User: The target is a peptidase from Gammaproteobacteria: MFKGWRYVYFTALWLAVAGQAAAHDLSHDEALKLHKKGKILSSQTFIDHALERHPKARLLELELEKKHHRYIYEVELLTVHGQVRELKFDASSGELLEDEEDD
The starting binder is a nanobody: QVQLVESGGGLVQPGGSLRLSCAASGITGDIRRMGWYRQAPGKQRELVARSYIDGVIKYADSVKGRFTISRDNDKSTVYLQMNSLKPEDTAVYYCNIKVATGGPFFVRSSWGQGTQVTVSS

Predicted starting complex, target first:
């Protein structure tokens, strides 16, 4: 009575549903394409803005997300005080949305 | 393409210890960040521990001094050593990694399916 195909089917179904998340991260190449099309500002724009708010901080990582119909740049910094900050920007307008300790 | 498999969860008494493992496969870039998050029923997912490639480590205040994040690069595996476990540590624990996708800091996230940890008498 043990056909392994049935168990594989259940597992595959769950994985397929999980792969359609409402928000997803974009690759560096996708970000460059969006910038060339004029859909978003350059990643350097947001790095510069983040470092202006947190002088002498060190860049840890950069991530571009698509949520609904918006592109969000997330910039993570290590401040001189040892705090990790996460800044979020609207990638199209340049507007700062959040500047919080990254918990 | 990237797949994360958590293991090591289970039922343990208060004061006990568990070691969670997260085995990664399908990675094509540097892992720039690795972390453990947890979610108790009815609550939002919260950070437990996070480690960056440059050596920065962050722990949630509630676990600091009790939990230790580590990695084995040869095995592409992330660990969470959990000591002095308390009932409030009961949750599903999720592994998360961020992998470089171009440029030196640009990343993409991957998540595991989670492993249950239950701390009860």
């Amino acid at each position: 009575m043990f056909k392994g195909w049935r168990y594989v089917y259940f597992t595959a179904l769950w994985l397929a549903v999980a792969g359609q998340a409402a928000a997803h991260d974009l690759s560096h190449d996708e970000a460059l394409k969006l910038h060339k099309k004029g859909k978003i500002l350059s990643s350097q724009t947001f790095i510069d803005h983040a470092l202006e708010r947190h002088p002498k901080a060190r860049l840890l990582e950069l991530e571009l997300e698509k949520k609904h119909h918006r592109y969000i740049y997330e910039v993570e910094l290590l401040t001189v005080h040892g705090q990790v900050r996460e800044l979020k920007f609207d990638a199209s307008s340049g507007e700062l949305l959040e500047d919080e300790e990254d918990d | 393409q990237v797949q994360l498999v958590e293991s090591g969860g289970g039922l343990v008494q208060p004061g006990g210890s568990l070691r969670l493992s997260c085995a990664a496969s399908g990675i094509t870039g540097d892992i720039r960040r690795m972390g453990w998050y947890r979610q108790a029923p009815g609550k939002q997912r919260e950070l437990v521990a996070r480690s960056y490639i440059d050596g920065v480590i962050k722990y949630a205040d509630s676990v600091k001094g009790r939990f230790t994040i580590s990695r084995d690069n040869d095995k592409s595996t992330v660990y969470l050593q959990m000591n002095s476990l308390k009932p409030e540590d009961t949750a599903v624990y999720y592994c998360n990694i961020k992998v470089a996708t171009g440029g030196p800091f640009f990343v993409r996230s991957s998540w595991g399916q989670g492993t249950q940890v239950t701390v009860s008498s």
Where do they meet?

Reply: The nanobody lies against acidic target strands around L60, E61, L62 and E63, with both chains numbered sequentially. In its CDR3 loop, F105 and V107 form backbone hydrogen bonds with target L62, while F106 reaches the target helix bearing H28 and A31. In CDR2, binder R50 and K58 form salt bridges with target D102 and E101, respectively. All structures and binding effects here are computed, and confirming them would take experiments.

User: Binder R50 pairs with target D102. What does R50->F do?

Reply: Predicted binding is about the same, so the starting design remains the current lead. F50 only grazes target V84 and D102, while binder K98 gains a salt bridge to target E76, which may offset the lost one.

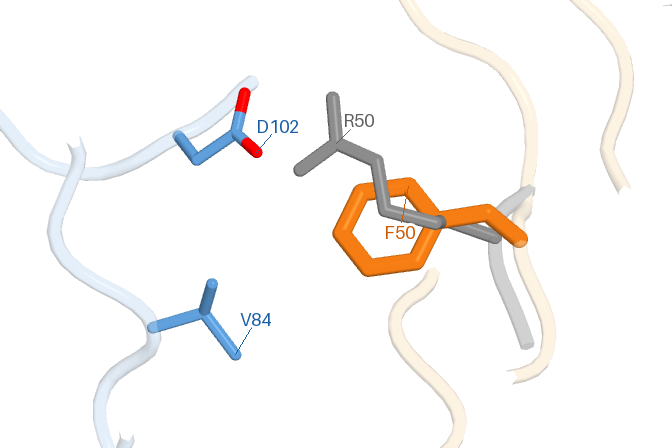
R50->F near target V84 and D102, with the old binder overlaid on the new pose, the old side chain gray, the new one orange and target residues blue. Only one of the repeated predictions is pictured each time, with dashes for its possible hydrogen bonds; the text counts only contacts that most of the models share.

User: In CDR2, binder Y52 rests on target L60 and hydrogen-bonds to E76. What about Y52->F?

Reply: The modelled interface improves greatly, and this design becomes the current lead. F52 lies against target L60, E61 and V84. Binder R33 loses its salt bridges to target E61 and E76 and joins framework Y37 in hydrogen-bonding to the backbone of target D103. Removing the hydroxyl probably lets the ring settle onto the nonpolar patch and its neighbours rearrange.

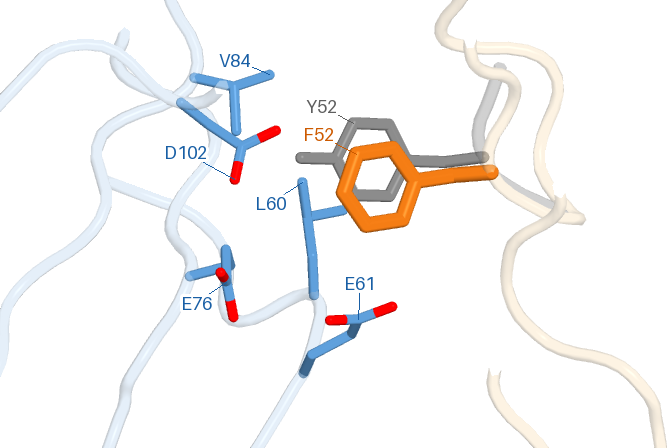
Y52->F among target L60, E61, E76 and V84.

User: Nearby, binder D54 forms a salt bridge with target R58. How does D54->E fare?

Reply: Predicted binding is stronger, and E54 is carried forward with F52. It trades the salt bridge for packing against target L60, and binder R50 gains contact with target V84. The extra methylene plausibly helps cover the leucine.

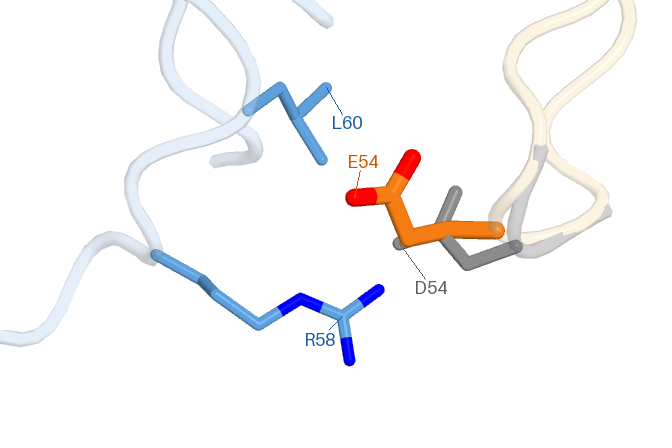
D54->E beside target R58 and L60.

User: In CDR1, binder R32 hydrogen-bonds to the backbone of target L60. What happens with R32->K?

Reply: This mutation is expected to reduce affinity, so R32 stays. Lysine merely brushes target E61, and binder E54 loses its contact with target L60. Arginine's longer reach and branched head probably suit that backbone bond better.

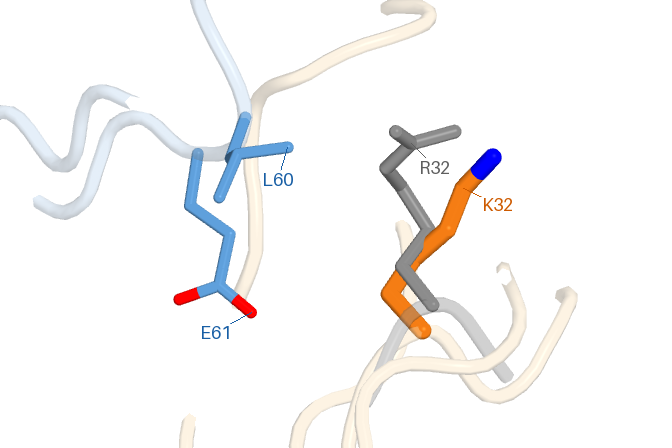
R32->K beside target L60 and E61.

User: Binder F52 covers target L60, E61, E76 and V84, G102 skims target H28, and F105 lies along target L59 to L62. What about F52->N + G102->T + F105->Y?

Reply: The modelled interface deteriorates sharply, and the current lead stands. The binder shifts, with N52 hardly reaching target L60. T102 still skims target H28, and Y105 keeps the backbone bond to target L62 but leaves L60. Reduced coverage of that leucine is a plausible cause, though the mutations' effects cannot be separated.

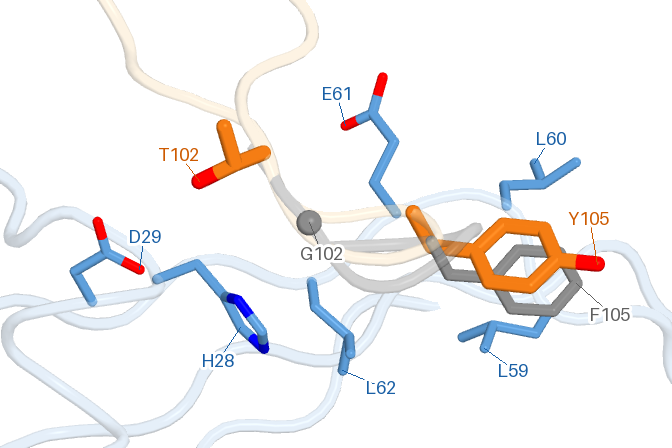
F105->Y and G102->T with target H28, L59, L60, E61 and L62.

User: Binder R33 touches target E61, pairs with D102 and bonds to the D103 backbone. What does R33->G do?

Reply: Predicted binding is weaker, so R33 is retained. Glycine scarcely meets target E61, and binder Y37 and L47 lose their hold on target D103. New salt bridges from binder R50 and K58 apparently fail to make up for having no side chain here.

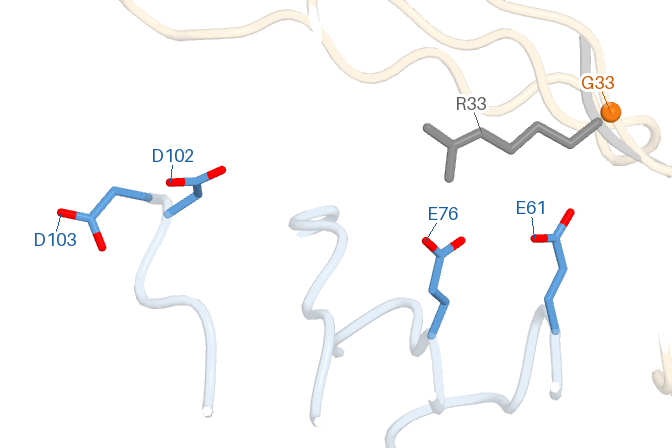
R33->G near target E61, D102 and D103.

User: Binder R33 and F52 both touch target E61, as does V107, which also meets E63 and the L62 backbone. How does R33->L + F52->Q + V107->K fare?

Reply: It is expected to reduce affinity greatly and is not kept. The binder cannot be placed reliably on the target, so no contacts explain the result or single out a mutation.

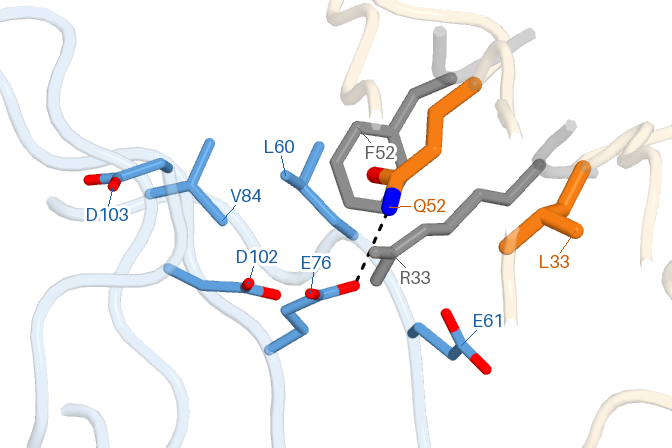
F52->Q and R33->L with target L60, E61, V84 and D102.

User: Binder F52 sits against target L60, E61, E76 and V84. What does F52->Y do with E54 present?

Reply: Predicted binding is much weaker, and F52 stays. Tyrosine again hydrogen-bonds to target E76 and still touches L60 and V84, but binder R33 and Y37 lose their bonds to target D103. This mirrors the earlier exchange, suggesting that satisfying the hydroxyl costs a better arrangement nearby.

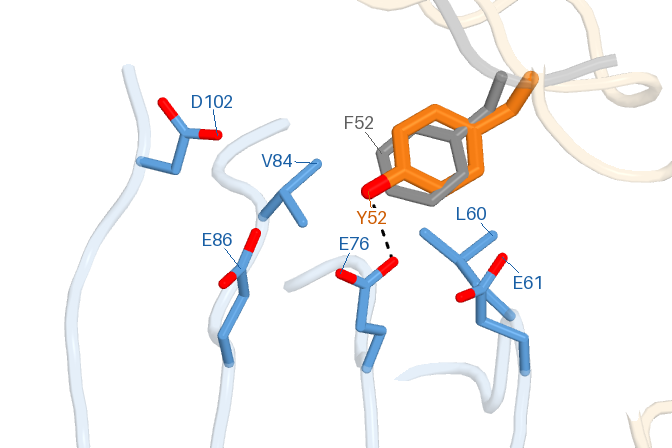
F52->Y among target L60, E61, E76 and V84.

User: Binder R50 now touches target V84 as well as pairing with D102. What about R50->Q?

Reply: The modelled interface deteriorates markedly, so R50 remains. Glutamine makes only glancing contact with target D102, and binder R33 and Y37 lose their bonds to target D103. Since phenylalanine is tolerated in the starting design, bulk may matter here as well as charge, although the backgrounds differ.

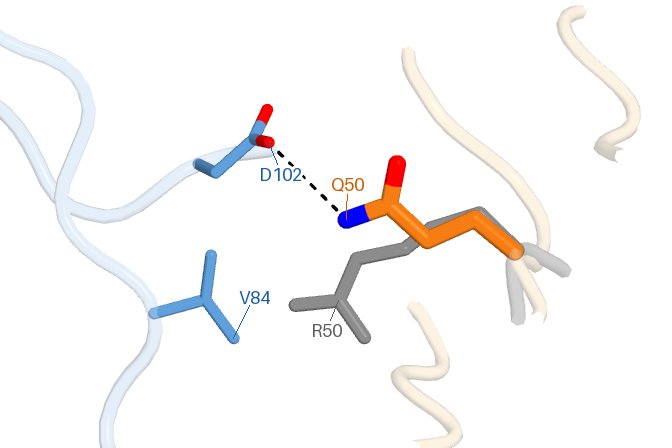
R50->Q beside target V84 and D102.

User: What does R33->S do, given this binder arginine's contacts with target E61, D102 and D103?

Reply: Predicted binding is essentially unchanged, and the current lead keeps R33. Serine hydrogen-bonds to target E61, and binder S109 gains bonds to target D25 and E63, while binder Y37 lets go of target D103. A small polar side chain may compensate in a way glycine cannot.

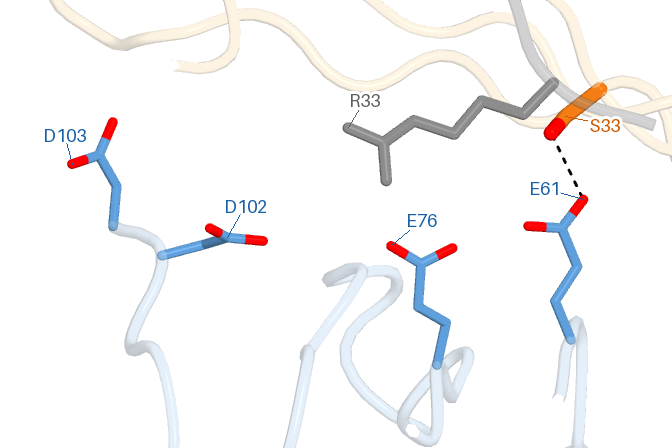
R33->S near target E61, D102 and D103.

User: Binder E54 leans on target L60. How does E54->I fare?

Reply: It is expected to reduce affinity, so E54 stays. Isoleucine only skirts target R58 and L60, and binder V56 loses contact with target L78. Its branching close to the backbone may fit poorly, so hydrophobicity alone seems insufficient.

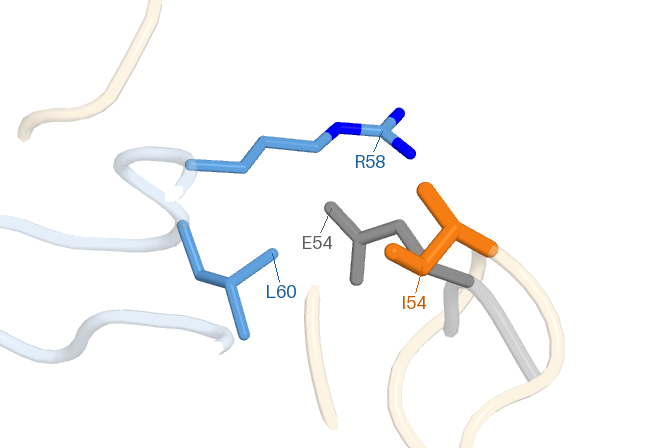
E54->I beside target R58 and L60.

User: In CDR3, the backbone of binder S109 bonds to target D25 and E63. What about S109->K?

Reply: The modelled interface is about as good as before, and the mutation is not carried forward. Lysine keeps the backbone bond to target D25 and forms salt bridges with E63 and E65, while binder R50 leaves target V84. The new charge pairs may only repay the cost of shedding water and ordering a flexible side chain.

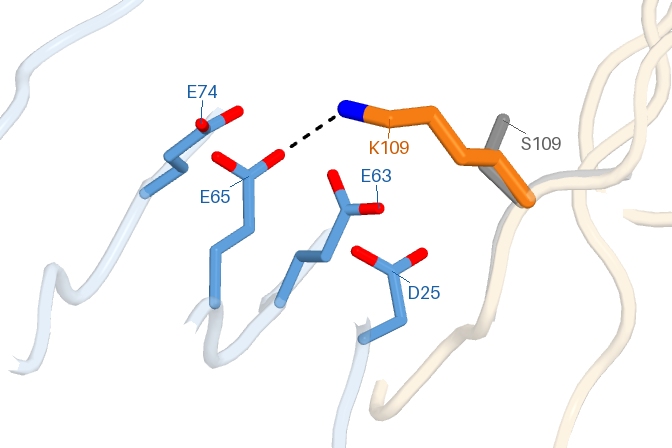
S109->K near target D25, E63 and E65.

User: Binder F52 covers the target patch around L60, V107 lies along target E61 to E63, and R108 along D25 to S27. What does F52->Y + V107->A + R108->S do?

Reply: Predicted binding is far weaker, leaving the current lead in place. There is no dependable binding geometry to interpret. F52->Y is strongly unfavorable alone and could account for this, so the roles of the other two are unclear.

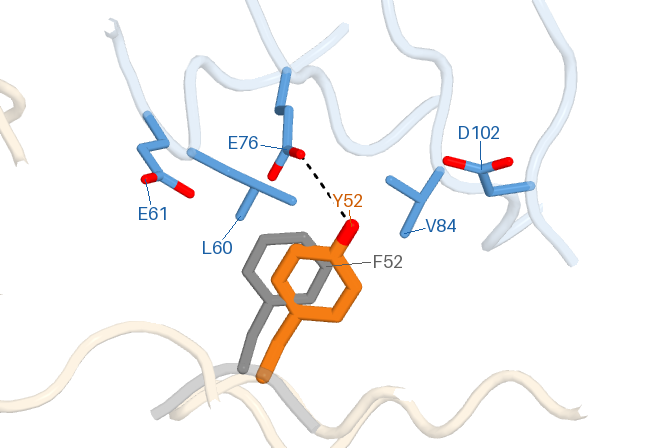
F52->Y with target L60, E61, E76 and V84.

User: Binder R33 meets target E61, D102 and D103, T101 meets target S27 and H28, and F105 follows the target strand at L59 to L62. What about R33->W + T101->S + F105->R?

Reply: This design is expected to reduce affinity substantially and is set aside. Its placement on the target is uncertain, so contacts cannot show which mutation is responsible.

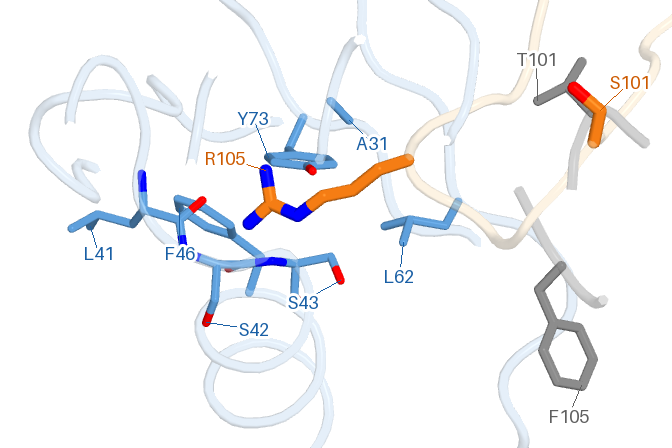
F105->R and T101->S, overlaid on the earlier design's pose, with target A31, F46, L62 and Y73.

User: Binder F106 nestles among target S27, H28, A31, L62, L64 and Y73. How does F106->W fare?

Reply: The modelled interface deteriorates greatly, so F106 stays. Tryptophan keeps those neighbours and adds target S43, but binder T101 loses target S27 and H28. The larger ring may crowd the pocket and distort the loop, though the contacts alone do not explain so large an effect.

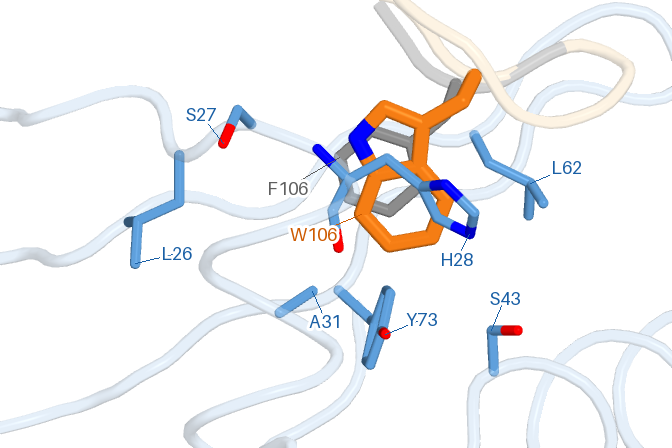
F106->W among target H28, A31, S43, L62 and Y73.

User: Binder K58 engages target E101 to D103, binder G102 skims target H28, and F106 fills that pocket. What about K58->R + G102->Y + F106->E?

Reply: Predicted binding is much weaker, and none is kept. Binder R58 preserves the lysine's bonds and Y102 rests on target H28, but E106 retains only target L62. Binder T101 and G103 also lose their bonds to target H28. Putting a charge in a largely nonpolar pocket is the likeliest cause, though it is not isolated.

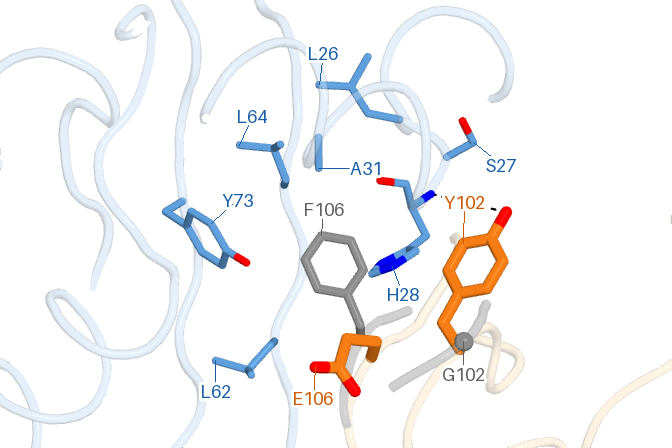
F106->E and G102->Y with target H28, A31, L62 and Y73.

User: In CDR3, binder K98 forms salt bridges with target E61 and E63. The binder backbone bonds to target H28 at G103, and to target D25 and E63 at S109. What does K98->H + G103->Q + S109->N do?

Reply: It is expected to enhance affinity, and all three mutations enter the current lead. H98 touches and hydrogen-bonds to target E61, Q103 rests on target H28, and N109 hydrogen-bonds to target D25 and E63. Binder R108 gains a salt bridge to target D25, although T101 loses target S27 and H28, and F106 loses target L64. A closer polar fit may outweigh the lost lysine salt bridges, but no single mutation can take the credit.

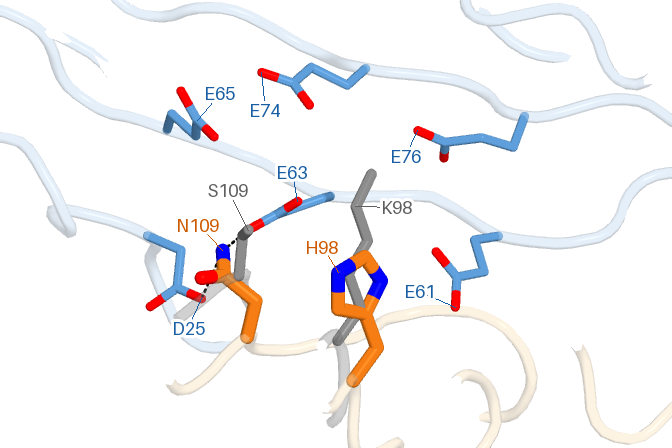
K98->H and S109->N near target D25, E61 and E63.

User: Binder E54 still leans on target L60. What does E54->D do in this setting?

Reply: The modelled interface deteriorates, so E54 is retained. Aspartate regains the salt bridge to target R58 and gives up L60. As before, the longer side chain's packing seems worth more than that charge pair.

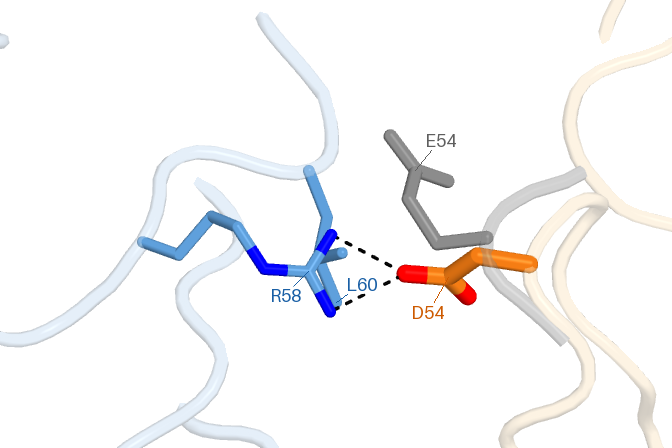
E54->D beside target R58 and L60.

User: Binder K58 pairs with target E101 and D103 and bonds to the D102 backbone. How does K58->S fare?

Reply: Predicted binding is weaker, and K58 stays. Serine makes no lasting contact with the target, and binder R33 and Y37 lose their bonds to target D103. A long, positive side chain probably helps hold the target's acidic tail in place.

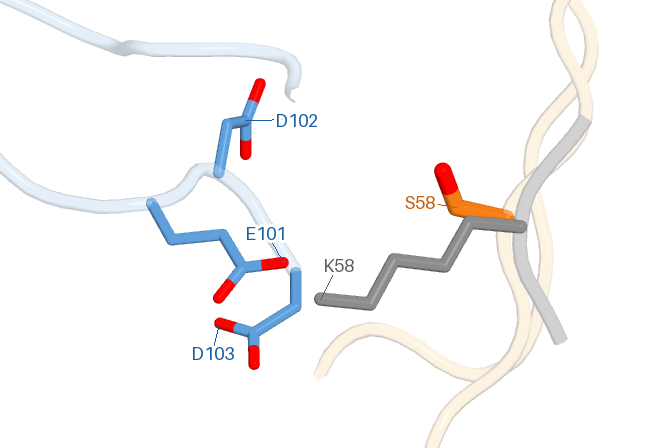
K58->S near target E101, D102 and D103.

User: Which design is best overall?

Reply: The one carrying Y52->F + D54->E + K98->H + G103->Q + S109->N, whose predicted binding is far stronger than the starting design's and whose interface is modelled with confidence.
Its sequence is: QVQLVESGGGLVQPGGSLRLSCAASGITGDIRRMGWYRQAPGKQRELVARSFIEGVIKYADSVKGRFTISRDNDKSTVYLQMNSLKPEDTAVYYCNIHVATGQPFFVRNSWGQGTQVTVSS

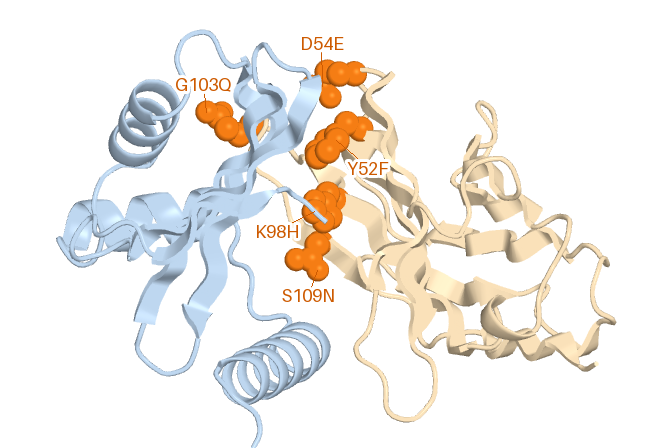
The whole final complex, with the target pale blue, the binder pale orange and side chains that differ from the start as orange spheres.

User: What does this target want from a binder?

Reply: The predictions favor a CDR3 that pairs with the backbone of target L62 through binder F105 and V107, flanked by two well-fitted phenylalanines. Binder F52 covers target L60 and V84, and binder F106 sits between the target's helix and strands. Tyrosine at 52 and tryptophan at 106 are strongly disfavored, similar as they look.

Around that core, they favor binder R32 for the target L60 backbone, and glutamate over aspartate or isoleucine at binder 54. The target's acidic tail suits binder R33, R50 and K58, supported by framework Y37 and L47. Serine is tolerated at binder 33, as is phenylalanine at 50 in the starting design, but glycine at 33, glutamine at 50, serine at 58 and lysine at 32 are best avoided.

Facing target D25, H28, E61 and E63, binder H98, Q103 and N109 are favored as a set. Acidic as this surface is, extra salt bridges do not reliably strengthen predicted binding, and a side chain's shape and effect on its neighbours appear to matter as much as its charge.